Editing a minibinder against a peptidase C51 domain-containing protein

The target is a peptidase C51 domain-containing protein from Archangiaceae.

Target sequence: MALSLLSLSLAVTGCGGVEQEDMASEQQLSNEDQAAHADHGHEQDIGTTESAVCGNCDNCVLHARCRQPNLPYGLTYWSEKAAIANSNHAHAGCVALIPTGSAYGHVAYVESVDRTVSPWRVSLREANWQPNTCSGRTGTKDGLGIWNYWCPAGSHTSNCAGPM

Starting binder sequence: NKEERRYYNREIKKYHELALKNPALLKAFKDPELRKKYPDVFDGGFSSLKEAKEALKEMKKTAKKVLKQQAKQQ

Predicted starting complex, target first:
């Protein structure tokens, strides 16, 4: 039971930092990827991502990958989605991992995080949460049903110690 | 068109549902070469109807092979 906190959650103690997922091709691009979303202030998250147009409103993973191209592949089943978790803290640019009671689960792109309140409020952009619909939701980690996050390398720099 | 996309989504999902009930088929659908060839299908979607058509053919063929072998072992 306590070990279902499970090494994955505990091993990713907040500011996950550099993950090996970005280094699959033996290139030293991980350092360069760390700067992709280094500045994640609340106001900047709102304005920066609106220029991208993402569809695939019938598939949560393809929608999230449109917004976050570094999302790993092979995420049909909830067990596969859960296995990529690397952060218990939200950052703009992460992908929230959401169990649904089904064998598939759900993923949603984290568009912004409001850290001025406790618990933090997370704003999601997602597909197929309502069937065949692209939509957004805002709420707390628990209120949105978020189990954990996958974040690209370099997402965490500071402010990972706050209430989530 | 939208109707064709819905058809392939339903058909591909049926094979994922079958795999969830059949460990041998699930193992076959996790084959790295198959997943490399059809990456979006094994994320539960597809980015083109061509991908969907080709992947569905492969999923059907794989399912028939697995089920036939299981029937022989009864």
């Amino acid at each position: 039971m306590a070990l279902s906190l499970l090494s994955l959650s505990l091993a990713v103690t907040g500011c996950g930092g550099v993950e090996q997922e970005d280094m699959a091709s033996e290139q030293q691009l991980s350092n360069e990827d760390q700067a992709a979303h280094a500045d994640h202030g609340h106001e900047q998250d709102i304005g920066t991502t609106e220029s991208a147009v993402c569809g695939n409103c019938d598939n949560c993973v393809l929608h999230a990958r449109c917004r976050q191209p570094n999302l790993p592949y092979g995420l049909t089943y909830w067990s596969e989605k859960a296995a990529i978790a690397n952060s218990n803290h939200a950052h703009a640019g992460c992908v929230a991992l959401i169990p649904t009671g089904s064998a598939y689960g759900h993923v949603a792109y984290v568009e912004s995080v409001d850290r001025t309140v406790s618990p933090w409020r997370v704003s999601l952009r997602e597909a197929n949460w309502q069937p065949n619909t692209c939509s957004g939701r805002t709420g707390t980690k628990d209120g949105l049903g978020i189990w954990n996050y996958w974040c690209p390398a370099g997402s965490h720099t500071s402010n990972c110690a706050g209430p989530m | 068109n939208k109707e064709e996309r819905r058809y392939y989504n339903r058909e591909i999902k049926k094979y994922h549902e079958l795999a969830l009930k059949n460990p041998a088929l699930l193992k076959a659908f996790k084959d790295p070469e198959l997943r490399k060839k059809y990456p979006d299908v094994f994320d539960g979607g597809f980015s083109s109807l061509k991908e969907a058509k080709e992947a569905l053919k492969e999923m059907k063929k794989t399912a028939k092979k697995v089920l036939k072998q299981q029937a022989k072992q009864q």

All structures and binding outcomes here are computational estimates, and none has been measured.

1. The E17K variant is predicted to bind the target far worse than the starting design, which remains the baseline. Glu17, in the binder's first helix, rests against the target's Tyr104 and hydrogen-bonds to it. With lysine there, the binder cannot be placed reliably. A carboxylate can accept a hydrogen bond from tyrosine, whereas lysine's charged amine cannot, which may explain the loss.

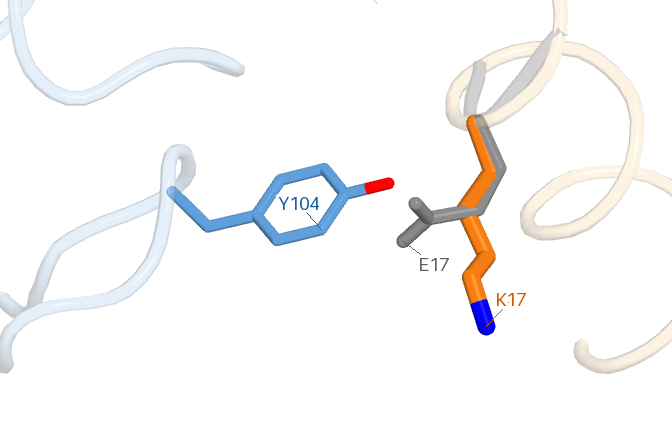
E17K near the target's Tyr104, with the old side chain in gray, the new one in orange and the target in blue. Here and below, any dashes link polar atoms that lie close in one sampled model; the text goes by what most predictions agree on, which may be fewer bonds.

2. A quick computational pass on R35K suggests that it hurts binding badly. Arg35, in the binder's third helix, forms a salt bridge with the target's Glu80, and the lysine variant has no dependable bound structure. Since the charge is preserved, arginine's longer reach or broad guanidinium group probably matters.

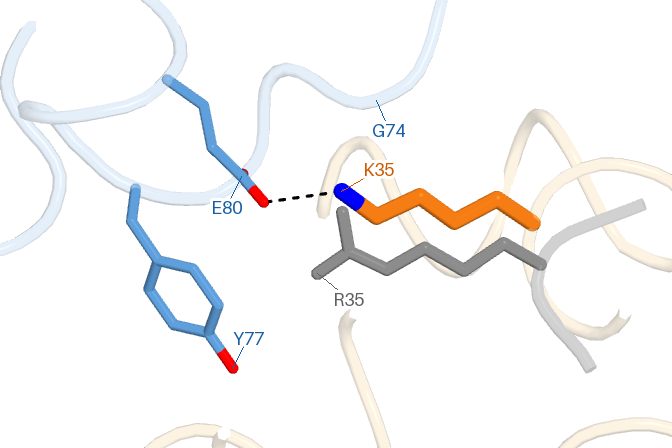
R35K with the target's Gly74, Tyr77 and Glu80.

3. Our model estimates that N9H boosts binding, so this variant becomes the baseline. Asn9, in the binder's first helix, hydrogen-bonds to Asp58 in a target loop. Histidine keeps that bond and also lies against Asp58 as the binder shifts position. The ring plausibly adds contact surface while still giving the acid a polar partner.

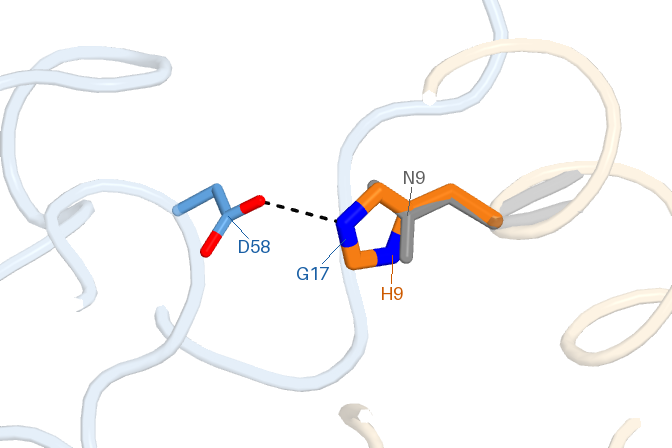
N9H with the target's Gly17 and Asp58.

4. The variant combining K2E and E17K is predicted to bind far worse, and neither edit is kept. In the baseline's first helix, Lys2 only grazes the target's Glu26, while Glu17 bonds to the target's Tyr104. The new complex is too uncertain to interpret. E17K is damaging alone in round 1 and could account for this result, leaving the effect of K2E unknown.

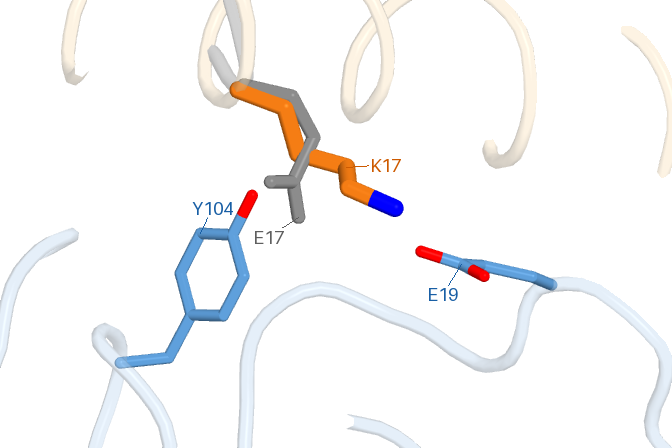
E17K with the target's Glu19 and Tyr104.

5. Together, R6N and H9K seem to help predicted binding, and both enter the baseline. In the binder's first helix, Arg6 brushes the target's Glu19, Gln20, Glu21 and Met23, whereas Asn6 has no lasting partner. Lys9 replaces histidine's contacts with a salt bridge to the target's Asp58. The binder also moves: its His16 gains a backbone hydrogen bond with the target's Tyr77, and its Glu17 stops resting against the target's Tyr104 but stays bonded to it. Charge pairing with Asp58 is an appealing explanation, though neither edit is tested alone.

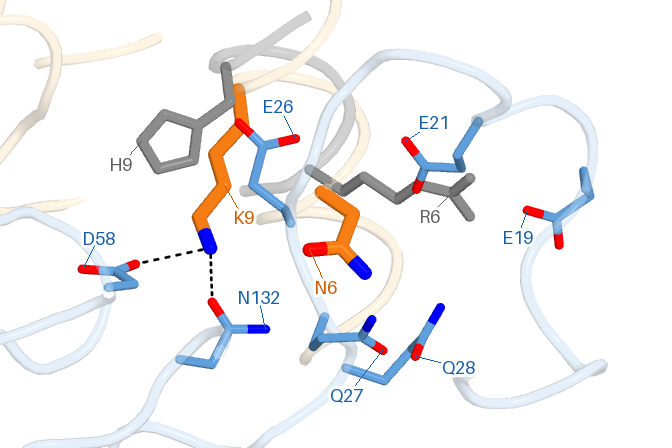
H9K and R6N with target residues including Glu19, Glu21 and Asp58.

6. The model estimates that L20R sharply diminishes binding, so the leucine stays. Leu20, in the binder's first helix, nestles against the target's Tyr77 and Ala103, and arginine leaves no trustworthy arrangement of the complex. An aromatic ring and a methyl group suit a nonpolar neighbor, and probably offer too little to compensate for partly burying a charge.

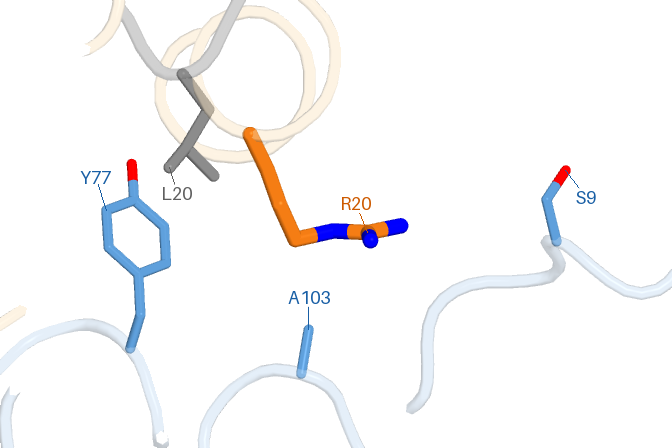
L20R with the target's Ser9, Tyr77 and Ala103.

7. The variant carrying D40V and F46V is expected to bind much worse and is set aside. Asp40, in the binder's fourth helix, sits against the target's Leu62, which Phe46 in the following binder loop just reaches. Neither valine holds a consistent contact. As the binder shifts, its Lys13 leaves the target's Tyr104, and its His16 and Phe42 lose backbone hydrogen bonds with the target's Tyr77 and Leu75, respectively. The damage spreads beyond the edited sites and cannot be assigned to either one.

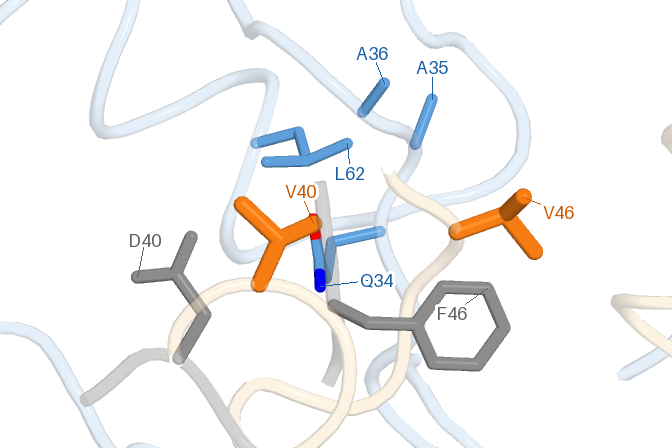
D40V and F46V with the target's Gln34, Ala35, Ala36 and Leu62.

8. In the calculation, D40F with D43E seems to hurt binding severely, and the baseline stands. Both positions lie in the binder's fourth helix, where Asp40 meets the target's Leu62. Asp43 is much more involved with the target: it touches Val61, forms a salt bridge with Arg65, hydrogen-bonds to the backbone of Gly74 and Leu75, and shares a backbone hydrogen bond with Thr76. The variant has no reliable placement, and this round alone cannot separate the edits.

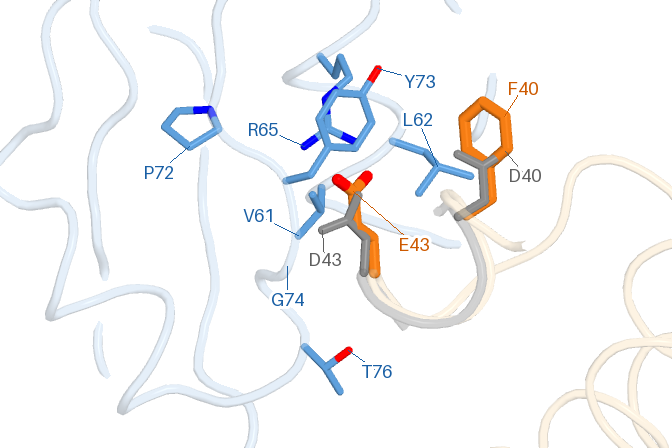
D40F and D43E with target residues including Val61, Leu62, Arg65 and Thr76.

9. Our model estimates that R35Y with D40I greatly diminishes binding, so both are dropped. The edits replace the binder side chains that pair with the target's Glu80 and lean on its Leu62, and no convincing complex emerges. Neutral tyrosine cannot reproduce arginine's salt bridge, but isoleucine may contribute to the loss too.

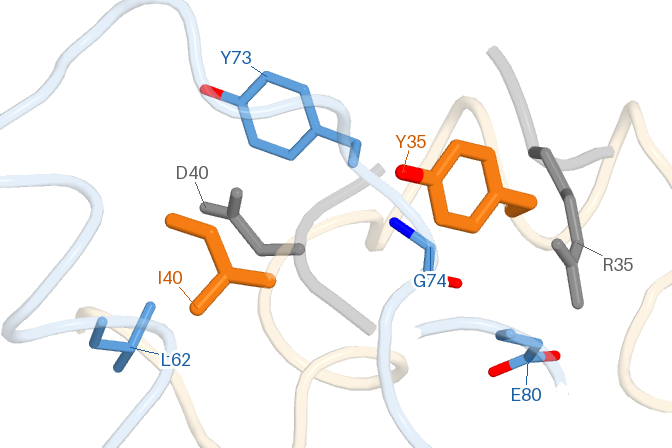
R35Y and D40I with the target's Leu62, Tyr73, Gly74 and Glu80.

10. The E17I variant is predicted to bind worse than the baseline and is not kept. The hydrogen bond from the binder's Glu17 to the target's Tyr104 gives way to a glancing contact, and the binder shifts. Isoleucine's side chain has no polar atoms, so the result supports a need for a hydrogen-bond acceptor here.

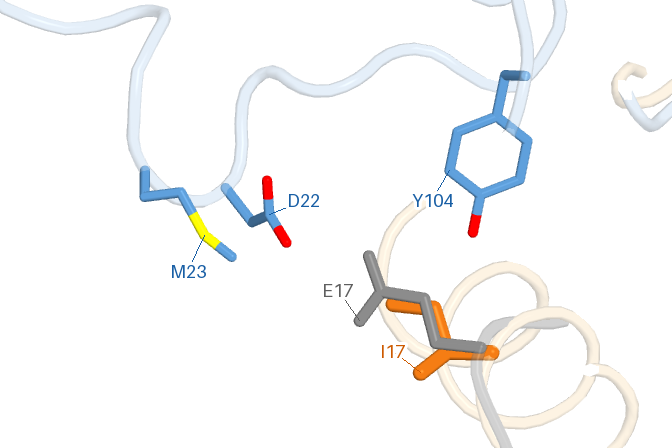
E17I with the target's Asp22, Met23 and Tyr104.

11. A quick pass on E17W predicts a large loss of binding, leaving the baseline unchanged. The binder's Trp17 gives up the bond to the target's Tyr104 and lies against the target's Glu21, Asp22 and Met23. In this altered arrangement, the binder's His16 also loses its backbone hydrogen bond with the target's Tyr77. The bulky ring's new contacts apparently do not repay these losses.

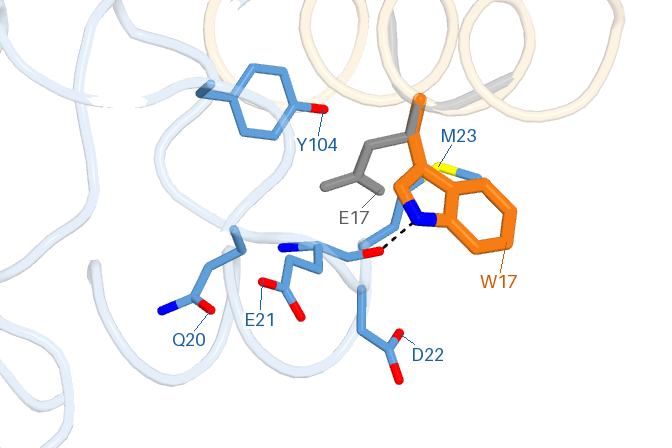
E17W with the target's Gln20, Glu21, Asp22, Met23 and Tyr104.

12. The model estimates that D40L strongly diminishes binding, so the binder keeps Asp40. Leucine might seem a natural match for the target's Leu62, yet the variant finds no credible bound position. Aspartate's contact with Leu62 does not explain this. Its charge may matter, or it may support the binder's local shape, and either would fit the losses in rounds 7 to 9.

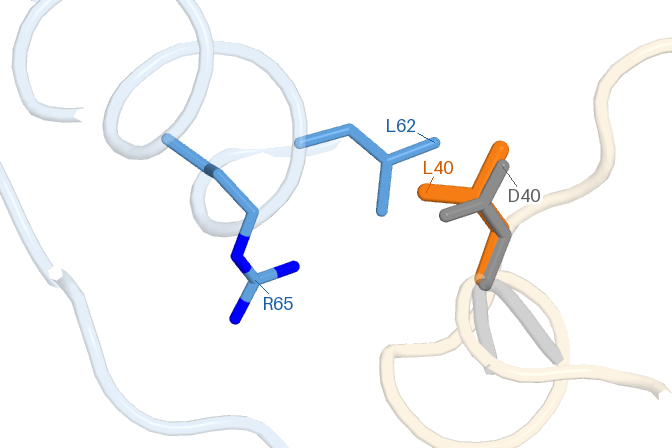
D40L with the target's Leu62 and Arg65.

13. The D43E variant is predicted to bind far worse and is discarded. This isolates an edit from round 8, and again the complex cannot be modelled with confidence. Glutamate keeps the charge but adds a methylene group. That extra length probably prevents the carboxylate from meeting the target's Arg65 and the backbone of Gly74 and Leu75 at once.

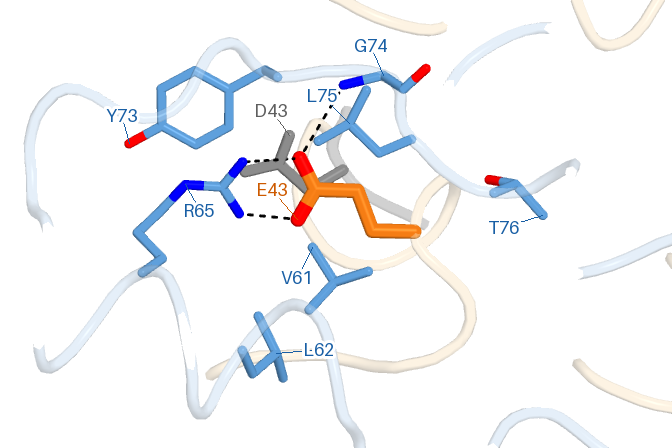
D43E with target residues including Arg65, Gly74, Leu75 and Thr76.

14. D43I seems to hurt computed binding greatly, so aspartate stays. Ile43 settles against the target's Val61 and Leu62 and makes a backbone hydrogen bond with Asn59, but aspartate's polar network is gone. The repositioned binder brings its His16 against the target's Tyr104 and its Lys30 against Tyr77. Meanwhile, its His16, Phe42 and Gly44 lose backbone hydrogen bonds with the target's Tyr77, Leu75 and Thr76, respectively. Added packing appears to be a poor substitute for these directional bonds.

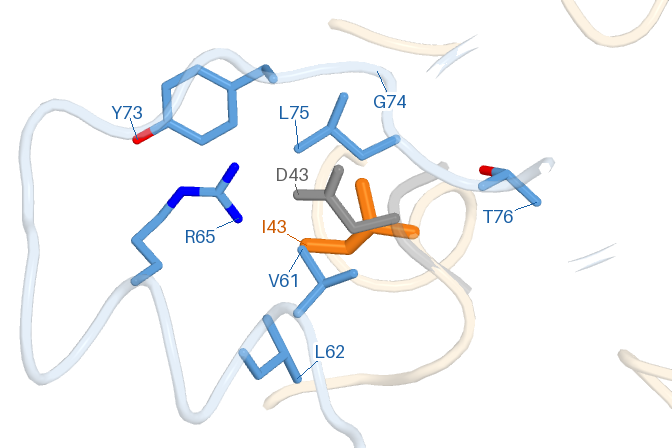
D43I with target residues including Val61, Leu62, Arg65 and Leu75.

15. Our model estimates that H16N with D43F diminishes binding by a wide margin, and neither is carried forward. His16, in the binder's first helix, lies against the target's Thr76 and Tyr77 and hydrogen-bonds to Tyr77. Asparagine lacks its ring, while phenylalanine lacks the carboxylate of the binder's Asp43. No dependable structure results. Losing Asp43 could be enough, so this round says little about H16N itself.

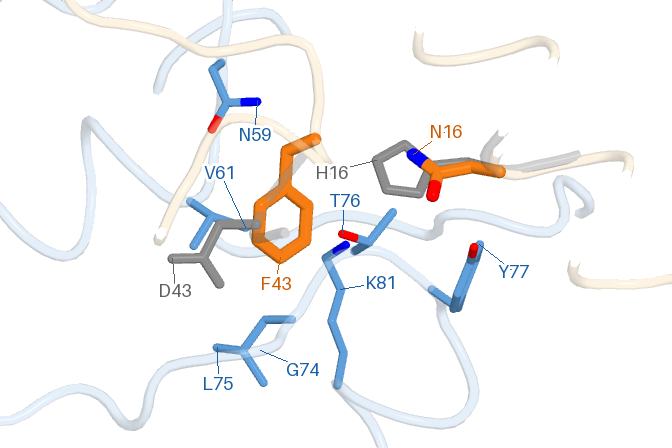
H16N and D43F with target residues including Val61, Gly74, Thr76 and Tyr77.

16. The E17D variant is predicted to bind the target better and becomes the baseline. The binder's Asp17 retains the hydrogen bond to the target's Tyr104 and adds a backbone hydrogen bond with it. The binder shifts, and its His16 and Leu20 now touch that tyrosine as well. The shorter acid may draw the first helix closer while preserving the acceptor that lysine, isoleucine and tryptophan lack.

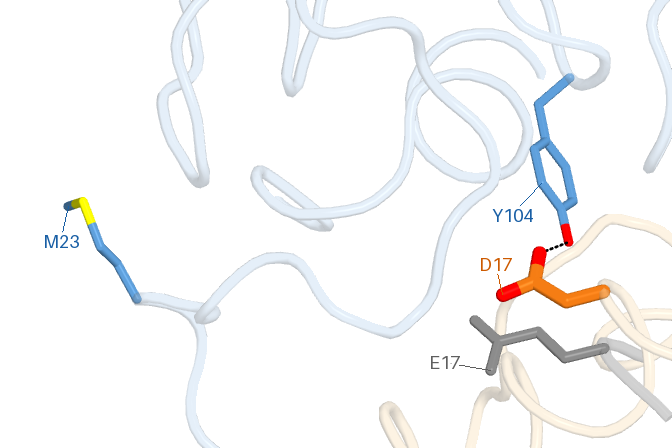
E17D with the target's Met23 and Tyr104.

17. A pass on K9W with D43Y points to much weaker predicted binding, so the baseline holds. The binder's Lys9 lies against the target's Asp58 in a salt bridge, and its Asp43 pairs with the target's Arg65. Large neutral rings can supply neither charge pair, and the variant's placement is unresolved. Given the other results at position 43, D43Y may suffice, leaving the effect of K9W uncertain.

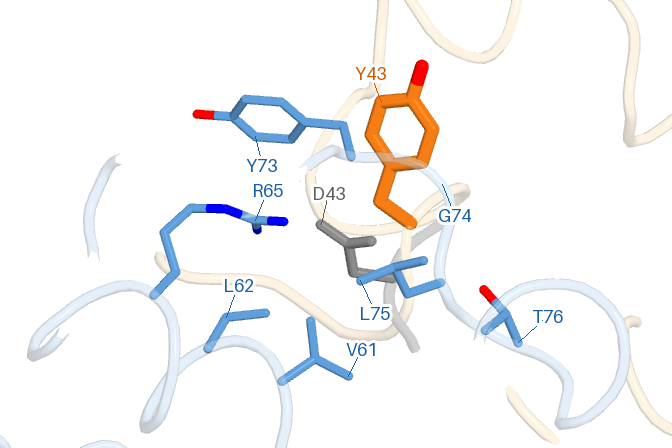
D43Y with target residues including Val61, Arg65, Tyr73 and Thr76.

18. The model estimates that V41T diminishes binding, and valine is retained. Either side chain at this position in the binder's fourth helix only skims the target's Thr76, and the variant even gains a contact between the binder's Lys30 and the target's Glu80. The contacts do not explain the decline.

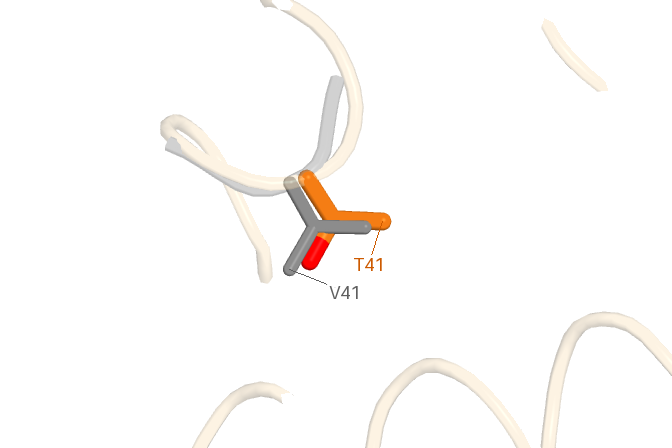
V41T, with no target residue close enough to be drawn.

The best design is the baseline from round 16, which carries R6N, N9K (by way of histidine) and E17D. It is predicted to bind far better than the starting design, and its interface is modelled with confidence.

Final binder sequence: NKEERNYYKREIKKYHDLALKNPALLKAFKDPELRKKYPDVFDGGFSSLKEAKEALKEMKKTAKKVLKQQAKQQ

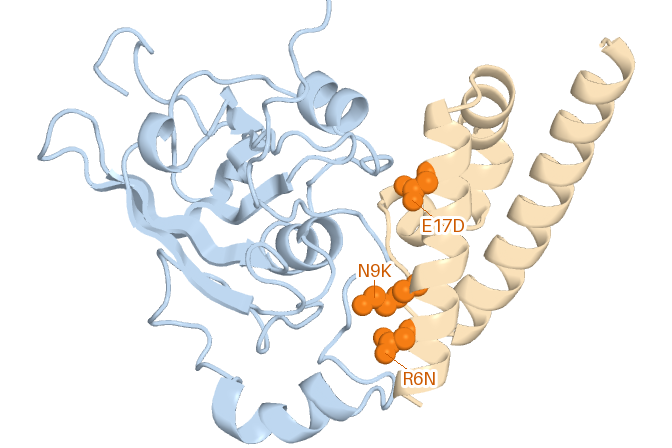
The whole final complex, with the target in pale blue, the binder in pale orange and the side chains that differ from the start as orange spheres.

The predictions favor a binder that grips the target's loop from Tyr73 to Tyr77 with closely fitted polar groups. Aspartate at binder position 43 is central, joining that loop's backbone to the target's Arg65, with support from backbone hydrogen bonds at the binder's Phe42 and Gly44. They also favor arginine at position 35 for the target's Glu80 and, for less clear reasons, aspartate at 40 and valine over threonine at 41.

Along the binder's first helix, the favored design offers the positive charges of Arg5 and Lys9 to the target's Asp58, although the gain with Lys9 is not separated from R6N. A short acid at position 17 suits the target's Tyr104, while the ring of the binder's His16 and its nonpolar Leu20 cover the target's Tyr77 and Tyr104.

The predictions argue against lysine or hydrophobic side chains at binder position 17, arginine at 20, and hydrophobic replacements at 40 or 43. Matching charge alone is not enough: R35K and D43E both cost a great deal of predicted binding while E17D improves it, so each charged side chain also seems to need the length and shape that fit its site.